Substitutions in a minibinder against an Actinophytocola phosphohistidine phosphatase

Target phosphatase: MDRILVVVRHAKSDWQHDLVDEERPLAPRGRREAPLIGPWVAANVGDLDLVVCSTAVRTRETLALSGLAAATTRFDERVYAAAYQDLMSVLDEVPDDVARTAVIGHNPGLSDLVRVLTNEPVELKTAAVAVLTWRGGWPDVWSRRASLVSHATLRG

Starting 65-residue minibinder: QSEAEREERIRLLFRIRDLARVLTRANADPRIVERVKEKGARAPRLSIAELKALLDEFKREAERI

Structure prediction before any mutation:
């Protein structure tokens, strides 16, 4: 069975508040661009089985505004500011009956993950989406043999 | 303004510590991690102007997160 991983970097965040990093919200530009994500994913991927979202405010707001549709959504603190190895561990735990998963998170871990899994020199900007696929199960992320199907940076 | 300055200093140090933690968590490059840890450890000895500059430096690096 083919697996599809949709990698989403949160939309543009705001630095104008005196907040700890995890609590930083989206900037006005990010709030305008986040809604572009769901329609793009629907057109290029279709329905999702699972969304795994970082606990940071900016990722939760990105998800809430995105229109992404999934059967199940989980918020996972291991995704917050995660290195790519931690992201692979999270993906390894996805149930076998899940075919299509989105991860909403942060750089550099998300860009590193795409580069490590596909050997493509992708750098994800805010509101970027990358679609990866491989044959096998979720533990096969450790084999690092995914293909990059498509990617886009959503701008409004 | 000296009590306001002490409060400002505490806020700056808290913000710098938060970003140092995030930068060390997020980066695989040990040179970046070591540099961030070293600058964070020196922060309590810095002037307010130097703390503002350090916070700005850490914000620029964290912008990519």
């Amino acid at each position: 069975m083919d697996r599809i991983l949709v990698v989403v970097r949160h939309a543009k965040s705001d630095w104008q508040h005196d907040l700890v990093d995890e609590e930083r919200p989206l900037a006005p530009r990010g709030r305008r661009e986040a809604p572009l994500i769901g329609p793009w994913v629907a057109a290029n991927v279709g329905d999702l089985d699972l969304v795994v979202c970082s606990t940071a405010v900016r990722t939760r707001e990105t998800l809430a505004l995105s229109g992404l549709a999934a059967a199940t959504t989980r918020f996972d603190e291991r995704v917050y500011a995660a290195a790519y190895q931690d992201l692979m561990s999270v993906l390894d735990e996805v149930p076998d009956d899940v075919a299509r998963t989105a991860v909403i998170g942060h750089n550099p871990g998300l860009s590193d993950l795409v580069r490590v899994l596909t050997n493509e020199p992708v750098e994800l900007k805010t509101a970027a989406v990358a679609v990866l696929t491989w044959r096998g199960g979720w533990p096969d992320v450790w084999s690092r043999r995914a293909s990059l199907v498509s990617h886009a940076t959503l701008r409004g | 303004q000296s009590e306001a300055e002490r409060e400002e200093r505490i806020r700056l140090l808290f913000r710098i510590r938060d970003l140092a933690r995030v930068l060390t968590r997020a980066n695989a490059d040990p040179r970046i991690v070591e540099r961030v840890k070293e600058k964070g450890a020196r922060a309590p000895r810095l002037s307010i102007a130097e703390l503002k500059a350090l916070l700005d430096e850490f914000k620029r690096e964290a912008e990519r997160i």

The site is mostly loops. It includes a stretch of the target running from Arg9 through Trp15 to Asp21, a patch around Tyr80 and Ala81, and the segment from His106 to Pro108. The binder meets it with helix 1, helix 3 and its C-terminus. Both chains have an Asp18, so watch which is meant. All structures and binding outcomes here are computed, and none has been measured. Each variant is built on, and compared with, the best design so far, called the incumbent.

1. Ala26Val changes a helix 1 residue that rests against target Ala81. Set against the incumbent, this variant is predicted to be a far weaker binder, and it has no reliable bound pose. A branched side chain may not fit where the alanine methyl does.

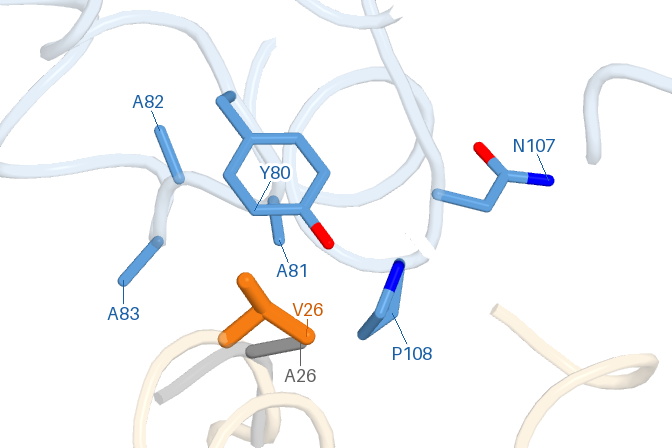
Ala26Val overlaid on the incumbent's pose near target Ala81 and Pro108, with the old side chain gray, the new one orange and target residues blue. Throughout, dashed lines are the polar contacts of just the one model drawn; the description keeps to bonds found in a majority of the models.

2. Ala26Phe puts an aromatic ring at the same contact with target Ala81. Predicted affinity is much lower, and the binder cannot be placed with confidence. Together with valine, this suggests there is little spare room here.

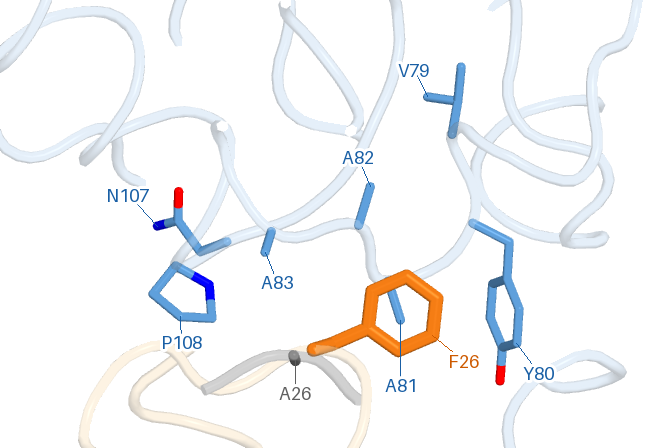
Ala26Phe overlaid on the incumbent's pose near target Tyr80, Ala81 and Pro108.

3. Arg64Lys alters a helix 3 residue whose backbone hydrogen-bonds to target Arg9. The computed verdict is improved binding, and this becomes the incumbent. Lysine keeps both the backbone bond and the positive charge, so the contacts don't explain the gain.

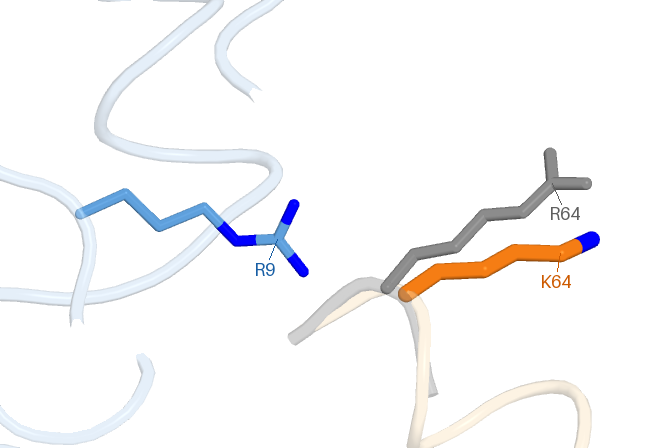
Arg64Lys beside target Arg9.

4. Arg15Lys/Val22Leu/Lys59Met changes a salt bridge to target Asp18, a packing contact with target Asp21 and another with target Trp15, respectively. Much of the predicted affinity is lost, along with any dependable pose. The substitutions are individually modest, and the blame cannot be assigned to any one.

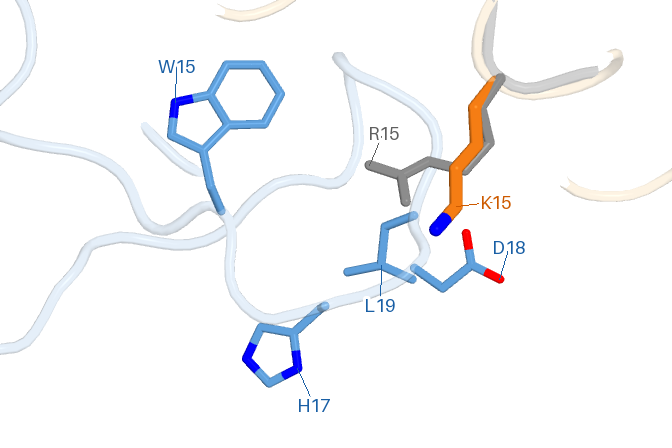
Arg15Lys overlaid on the incumbent's pose near target Trp15 and Asp18.

5. Arg25Val/Ala26Met/Lys59Leu is next. Arg25 hydrogen-bonds to the backbone of target Glu77 and Tyr80, Arg25 and Ala26 both touch target Ala81, and Lys59 lies against target Trp15. The variant probably binds far less strongly, and its position is uncertain. Valine cannot make arginine's side-chain hydrogen bonds and methionine again enlarges position 26, so there is more than one plausible cause.

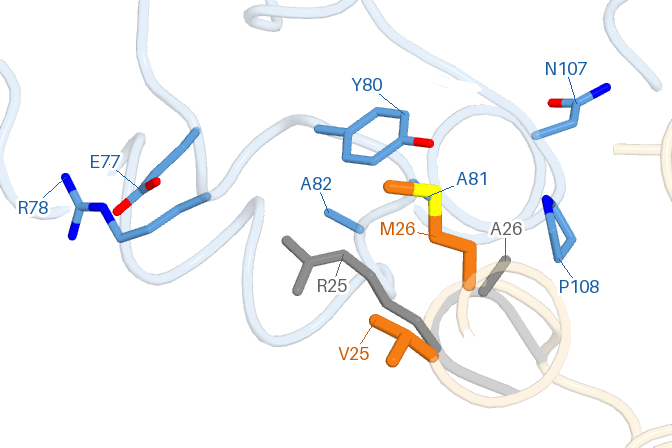
Arg25Val and Ala26Met overlaid on the incumbent's pose near target Glu77, Tyr80 and Ala81.

6. Arg11Thr/Arg15Ile/Lys64Phe replaces an arginine that grazes target Asp18, the arginine paired with that aspartate, and the lysine whose backbone binds target Arg9. The computed call is that binding is sharply down, with no convincing complex. Removing so much positive charge, much of it near an aspartate, may contribute.

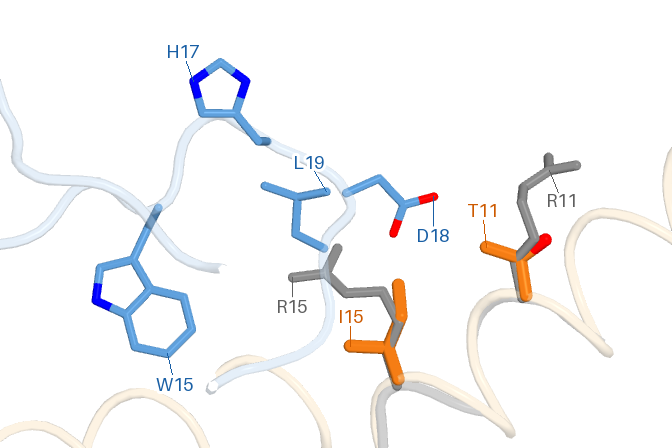
Arg11Thr and Arg15Ile overlaid on the incumbent's pose near target His17 and Asp18.

7. Val22Tyr/Ala26Pro/Lys64Tyr changes the residues touching target Asp21, Ala81 and Arg9. This is predicted to be a much weaker binder than the incumbent, without a trustworthy pose. Proline lacks the amide hydrogen a helix uses and could distort helix 1, though either bulky tyrosine could also be responsible.

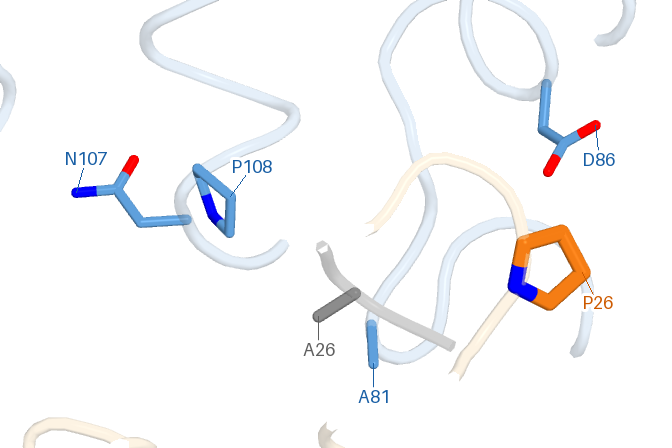
Ala26Pro overlaid on the incumbent's pose near target Ala81 and Pro108.

8. Arg15Leu, on its own, replaces the helix 1 arginine that packs against target Asp18 and forms a salt bridge with it. Modelled affinity is far lower, and no clear binding mode emerges. Leucine cannot pair with a carboxylate, and this particular incumbent may depend on that pairing.

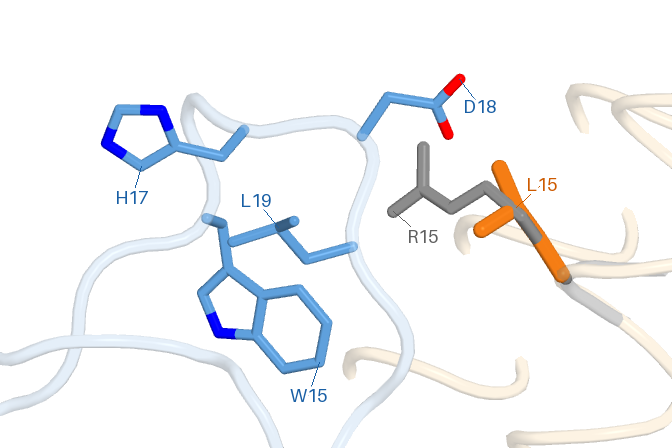
Arg15Leu overlaid on the incumbent's pose near target Asp18 and Leu19.

9. Leu23Ile changes a helix 1 residue with no consistent target contact. The predicted verdict is greatly reduced binding, with the pose in doubt. Interface contacts don't account for this, but beta-branched isoleucine might disturb the helix or the binder's own packing.

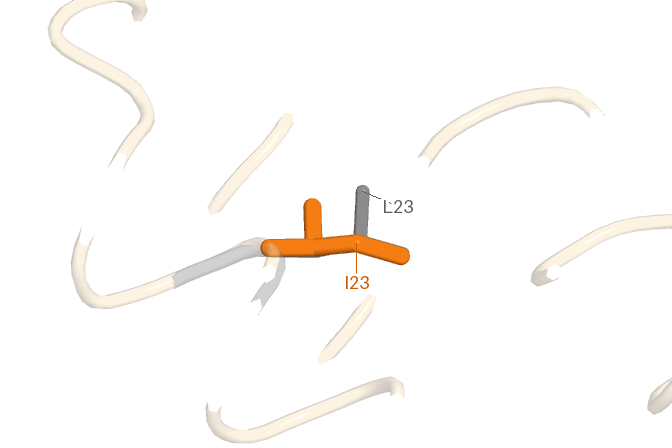
Leu23Ile overlaid on the incumbent's pose, with no target residue near enough to draw.

10. Asp18Ser shortens the binder's Asp18, which sits against target Val20 and hydrogen-bonds to the backbone of target Asp21. A large share of the computed affinity is lost, and the binder finds no settled position. Serine is polar but may be too short to reach that backbone.

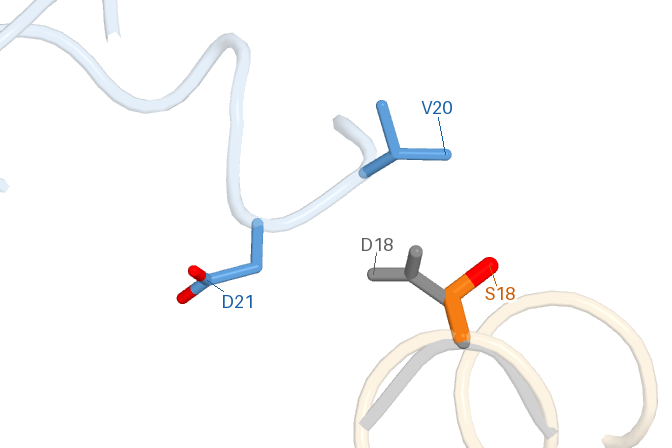
Binder Asp18Ser overlaid on the incumbent's pose beside target Val20 and Asp21.

11. Asp18Leu offers a hydrophobic side chain at the same contact with target Val20 and Asp21. It probably binds much less strongly, again with no reliable pose. Leucine might suit the valine but cannot accept a hydrogen bond, so both results point to the carboxylate as what matters.

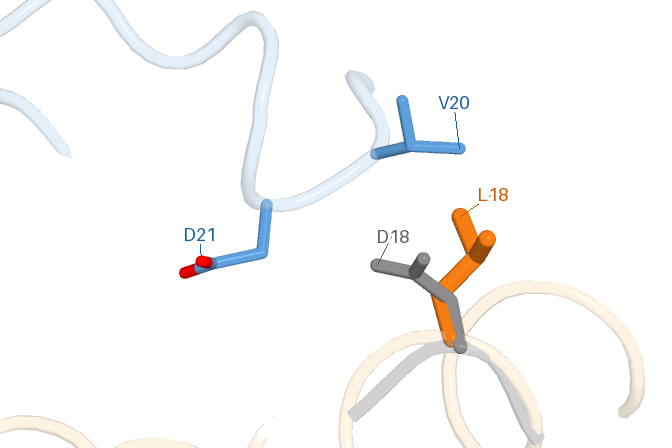
Binder Asp18Leu overlaid on the incumbent's pose beside target Val20 and Asp21.

12. Val22Ala trims the helix 1 side chain lying against target Asp21. The prediction has binding far down and the placement uncertain. Alanine favors helices, so lost packing seems likelier than a destabilized helix.

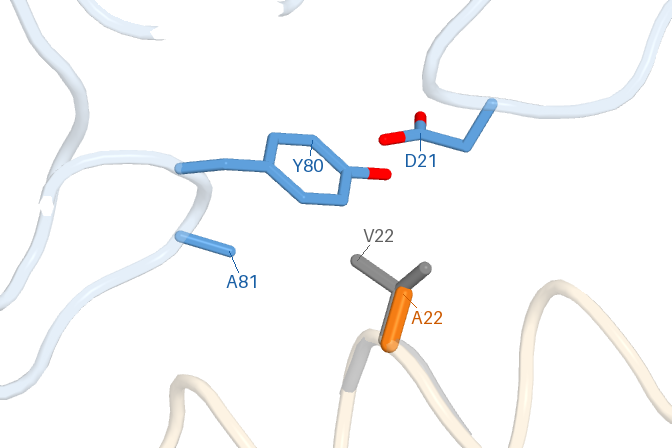
Val22Ala overlaid on the incumbent's pose near target Asp21, Tyr80 and Ala81.

13. Arg11Asn/Arg15Lys/Ile65Leu changes both arginines near target Asp18 and the binder's last residue. Ile65 packs against target His106, while its backbone hydrogen-bonds to target Arg9, His10 and the backbone of Asn107. The variant is predicted to be far weaker than the incumbent and lacks a credible pose. Leucine's different branching could unseat the terminus, but the arginine substitutions are equally suspect.

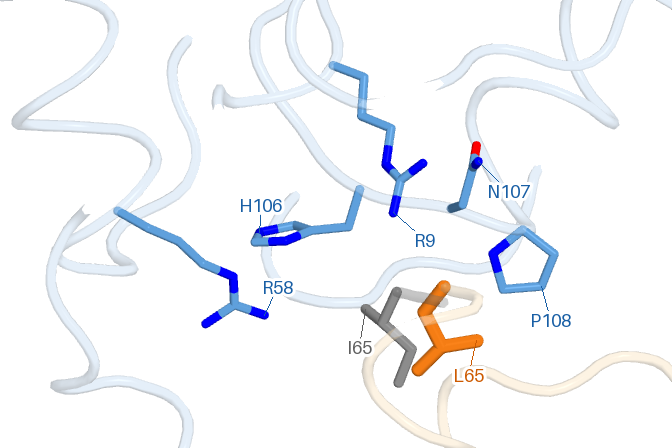
Ile65Leu overlaid on the incumbent's pose near target Arg9, His106 and Asn107.

14. Ala62Leu/Lys64Glu/Ile65Val remodels the C-terminal end, where these residues contact target Trp15, Arg9 and His106, respectively. Expected affinity is much lower, with no well-defined complex. Added bulk at 62, reversed charge at 64 and a smaller residue at 65 cannot be separated here.

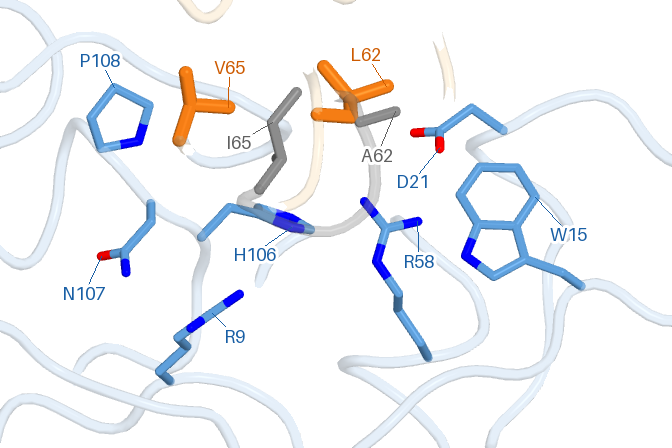
Ala62Leu and Ile65Val overlaid on the incumbent's pose near target Trp15, Arg58 and His106.

15. Ala62Tyr enlarges the helix 3 alanine that touches target Trp15. The computed verdict is heavily reduced binding, and the pose is unreliable. Aromatic rings can stack on tryptophan, but this result and the Leu62 variant are consistent with a space that only fits something small.

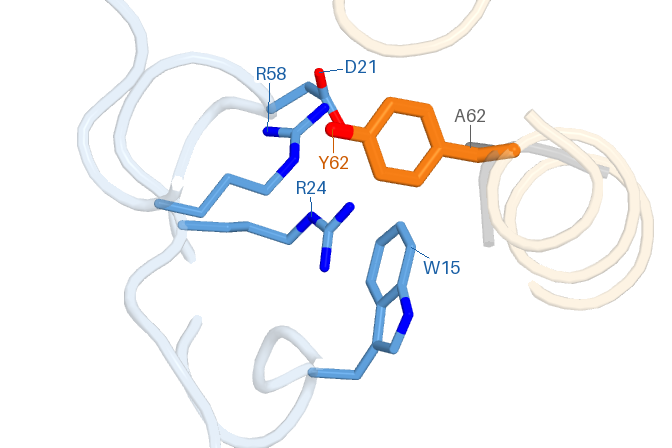
Ala62Tyr overlaid on the incumbent's pose near target Trp15, Asp21 and Arg24.

16. Lys59His swaps the helix 3 lysine lying against target Trp15 for a shorter, mostly neutral ring. Predicted affinity is largely lost, as is a definite placement. Lysine's long chain and positive charge both suit an indole ring, and histidine may reproduce neither.

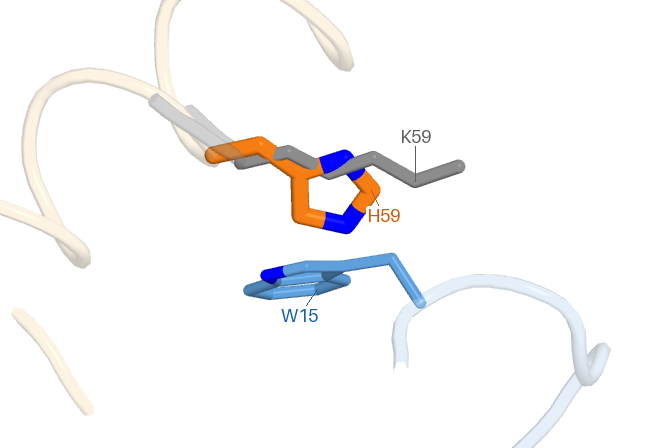
Lys59His overlaid on the incumbent's pose beside target Trp15.

17. Lys59Asp puts a short acidic residue at that same contact with target Trp15. It probably binds far less strongly, and no dependable pose results. Every replacement tried at 59 removes the positive charge, which may be the common problem, although methionine and leucine came with other substitutions.

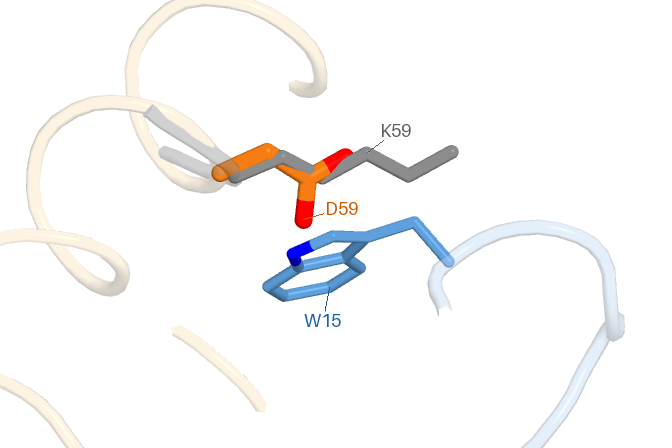
Lys59Asp overlaid on the incumbent's pose beside target Trp15.

18. Phe14Arg/Ala28Val/Glu63Asp touches three regions. Phe14 in helix 1 packs against target Val20, and Ala28 in the following loop has no regular contact. Glu63 in helix 3 forms a salt bridge with target Lys12 and a backbone hydrogen bond to target Arg9. The computed call is that binding is sharply up, and all three are carried forward in the new incumbent. Arg14 makes no lasting contact, while Val28 now reaches target Pro108. Asp63 keeps the glutamate's interactions and also packs against and hydrogen-bonds to target Trp15. The new nonpolar contact and the shorter acid's fit could both help, but none of the substitutions is tested alone.

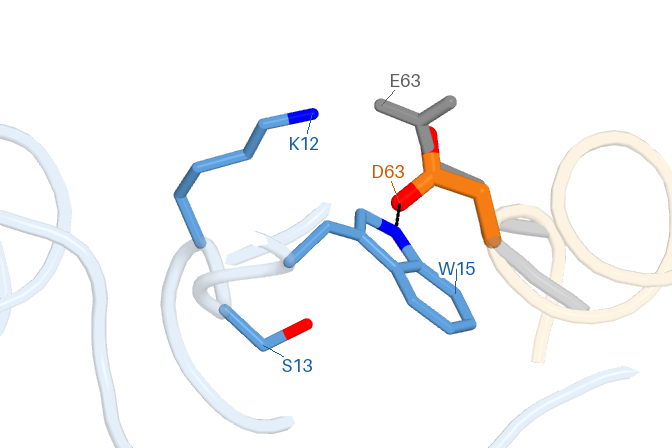
Glu63Asp beside target Lys12, Ser13 and Trp15.

19. Arg15Leu is tried again on this incumbent, where Arg15 packs and forms a salt bridge with target Asp18 and hydrogen-bonds to the backbone of target Leu19. Set against the incumbent, the variant is predicted to be a stronger binder, and it is kept. Leu15 retains only the packing against target Asp18, which in this design forms salt bridges with binder Arg11 and Lys59. The contacts don't fully explain the reversal from variant 8. One possibility is that the preceding substitutions secure the pose enough to make Arg15 dispensable.

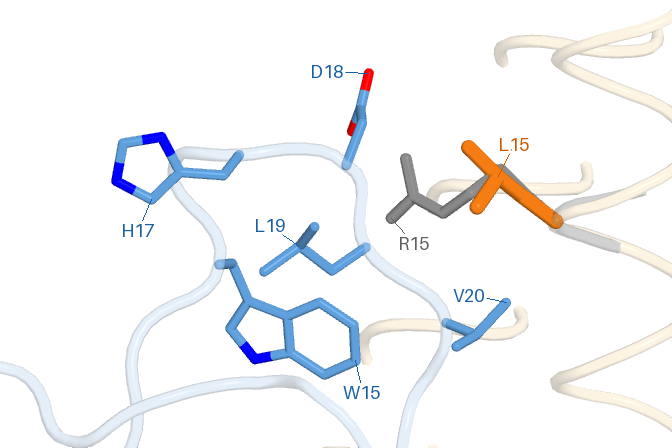
Arg15Leu beside target Trp15, Asp18 and Leu19.

The best design overall carries Phe14Arg/Arg15Leu/Ala28Val/Glu63Asp/Arg64Lys. It is predicted to bind far better than the starting design, with a confidently modelled interface.

Final sequence: QSEAEREERIRLLRLIRDLARVLTRANVDPRIVERVKEKGARAPRLSIAELKALLDEFKREADKI

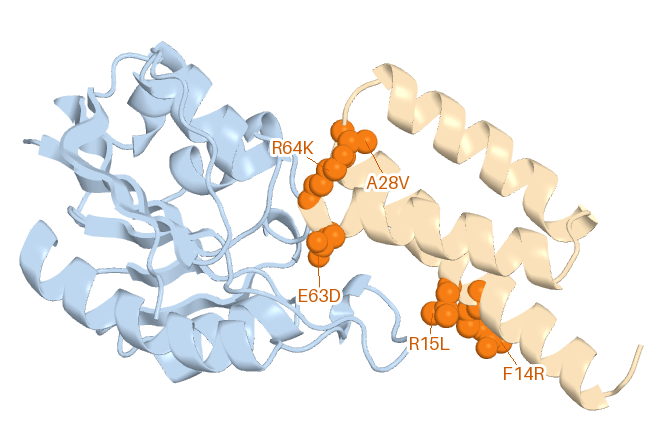
The final complex, with the target pale blue, the binder pale orange and side chains that differ from the start as orange spheres.

On helix 1, the predictions favor an aspartate at 18 to bond with the target's Asp21 backbone, valine at 22 for packing, and a small alanine at 26 against target Ala81. Arg25 bonds to the backbone of target Glu77 and Tyr80, though its importance is not tested separately. At the other end they favor lysine at 59 and alanine at 62 against target Trp15, lysine over arginine at 64, and a terminal Ile65 whose backbone and side chain engage target Asn107 and His106. A short acid at 63, reaching target Lys12 and Trp15, and a valine at 28, against target Pro108, are favored as a package with Arg14.

The predictions argue against bulk at 26 or 62, shrinking 22, removing the carboxylate at 18 or the charge at 59, and assuming that a non-contact residue like Leu23 is free to change. They favor leucine at 15 only once that package is in place, so this position is best judged against the rest of the interface.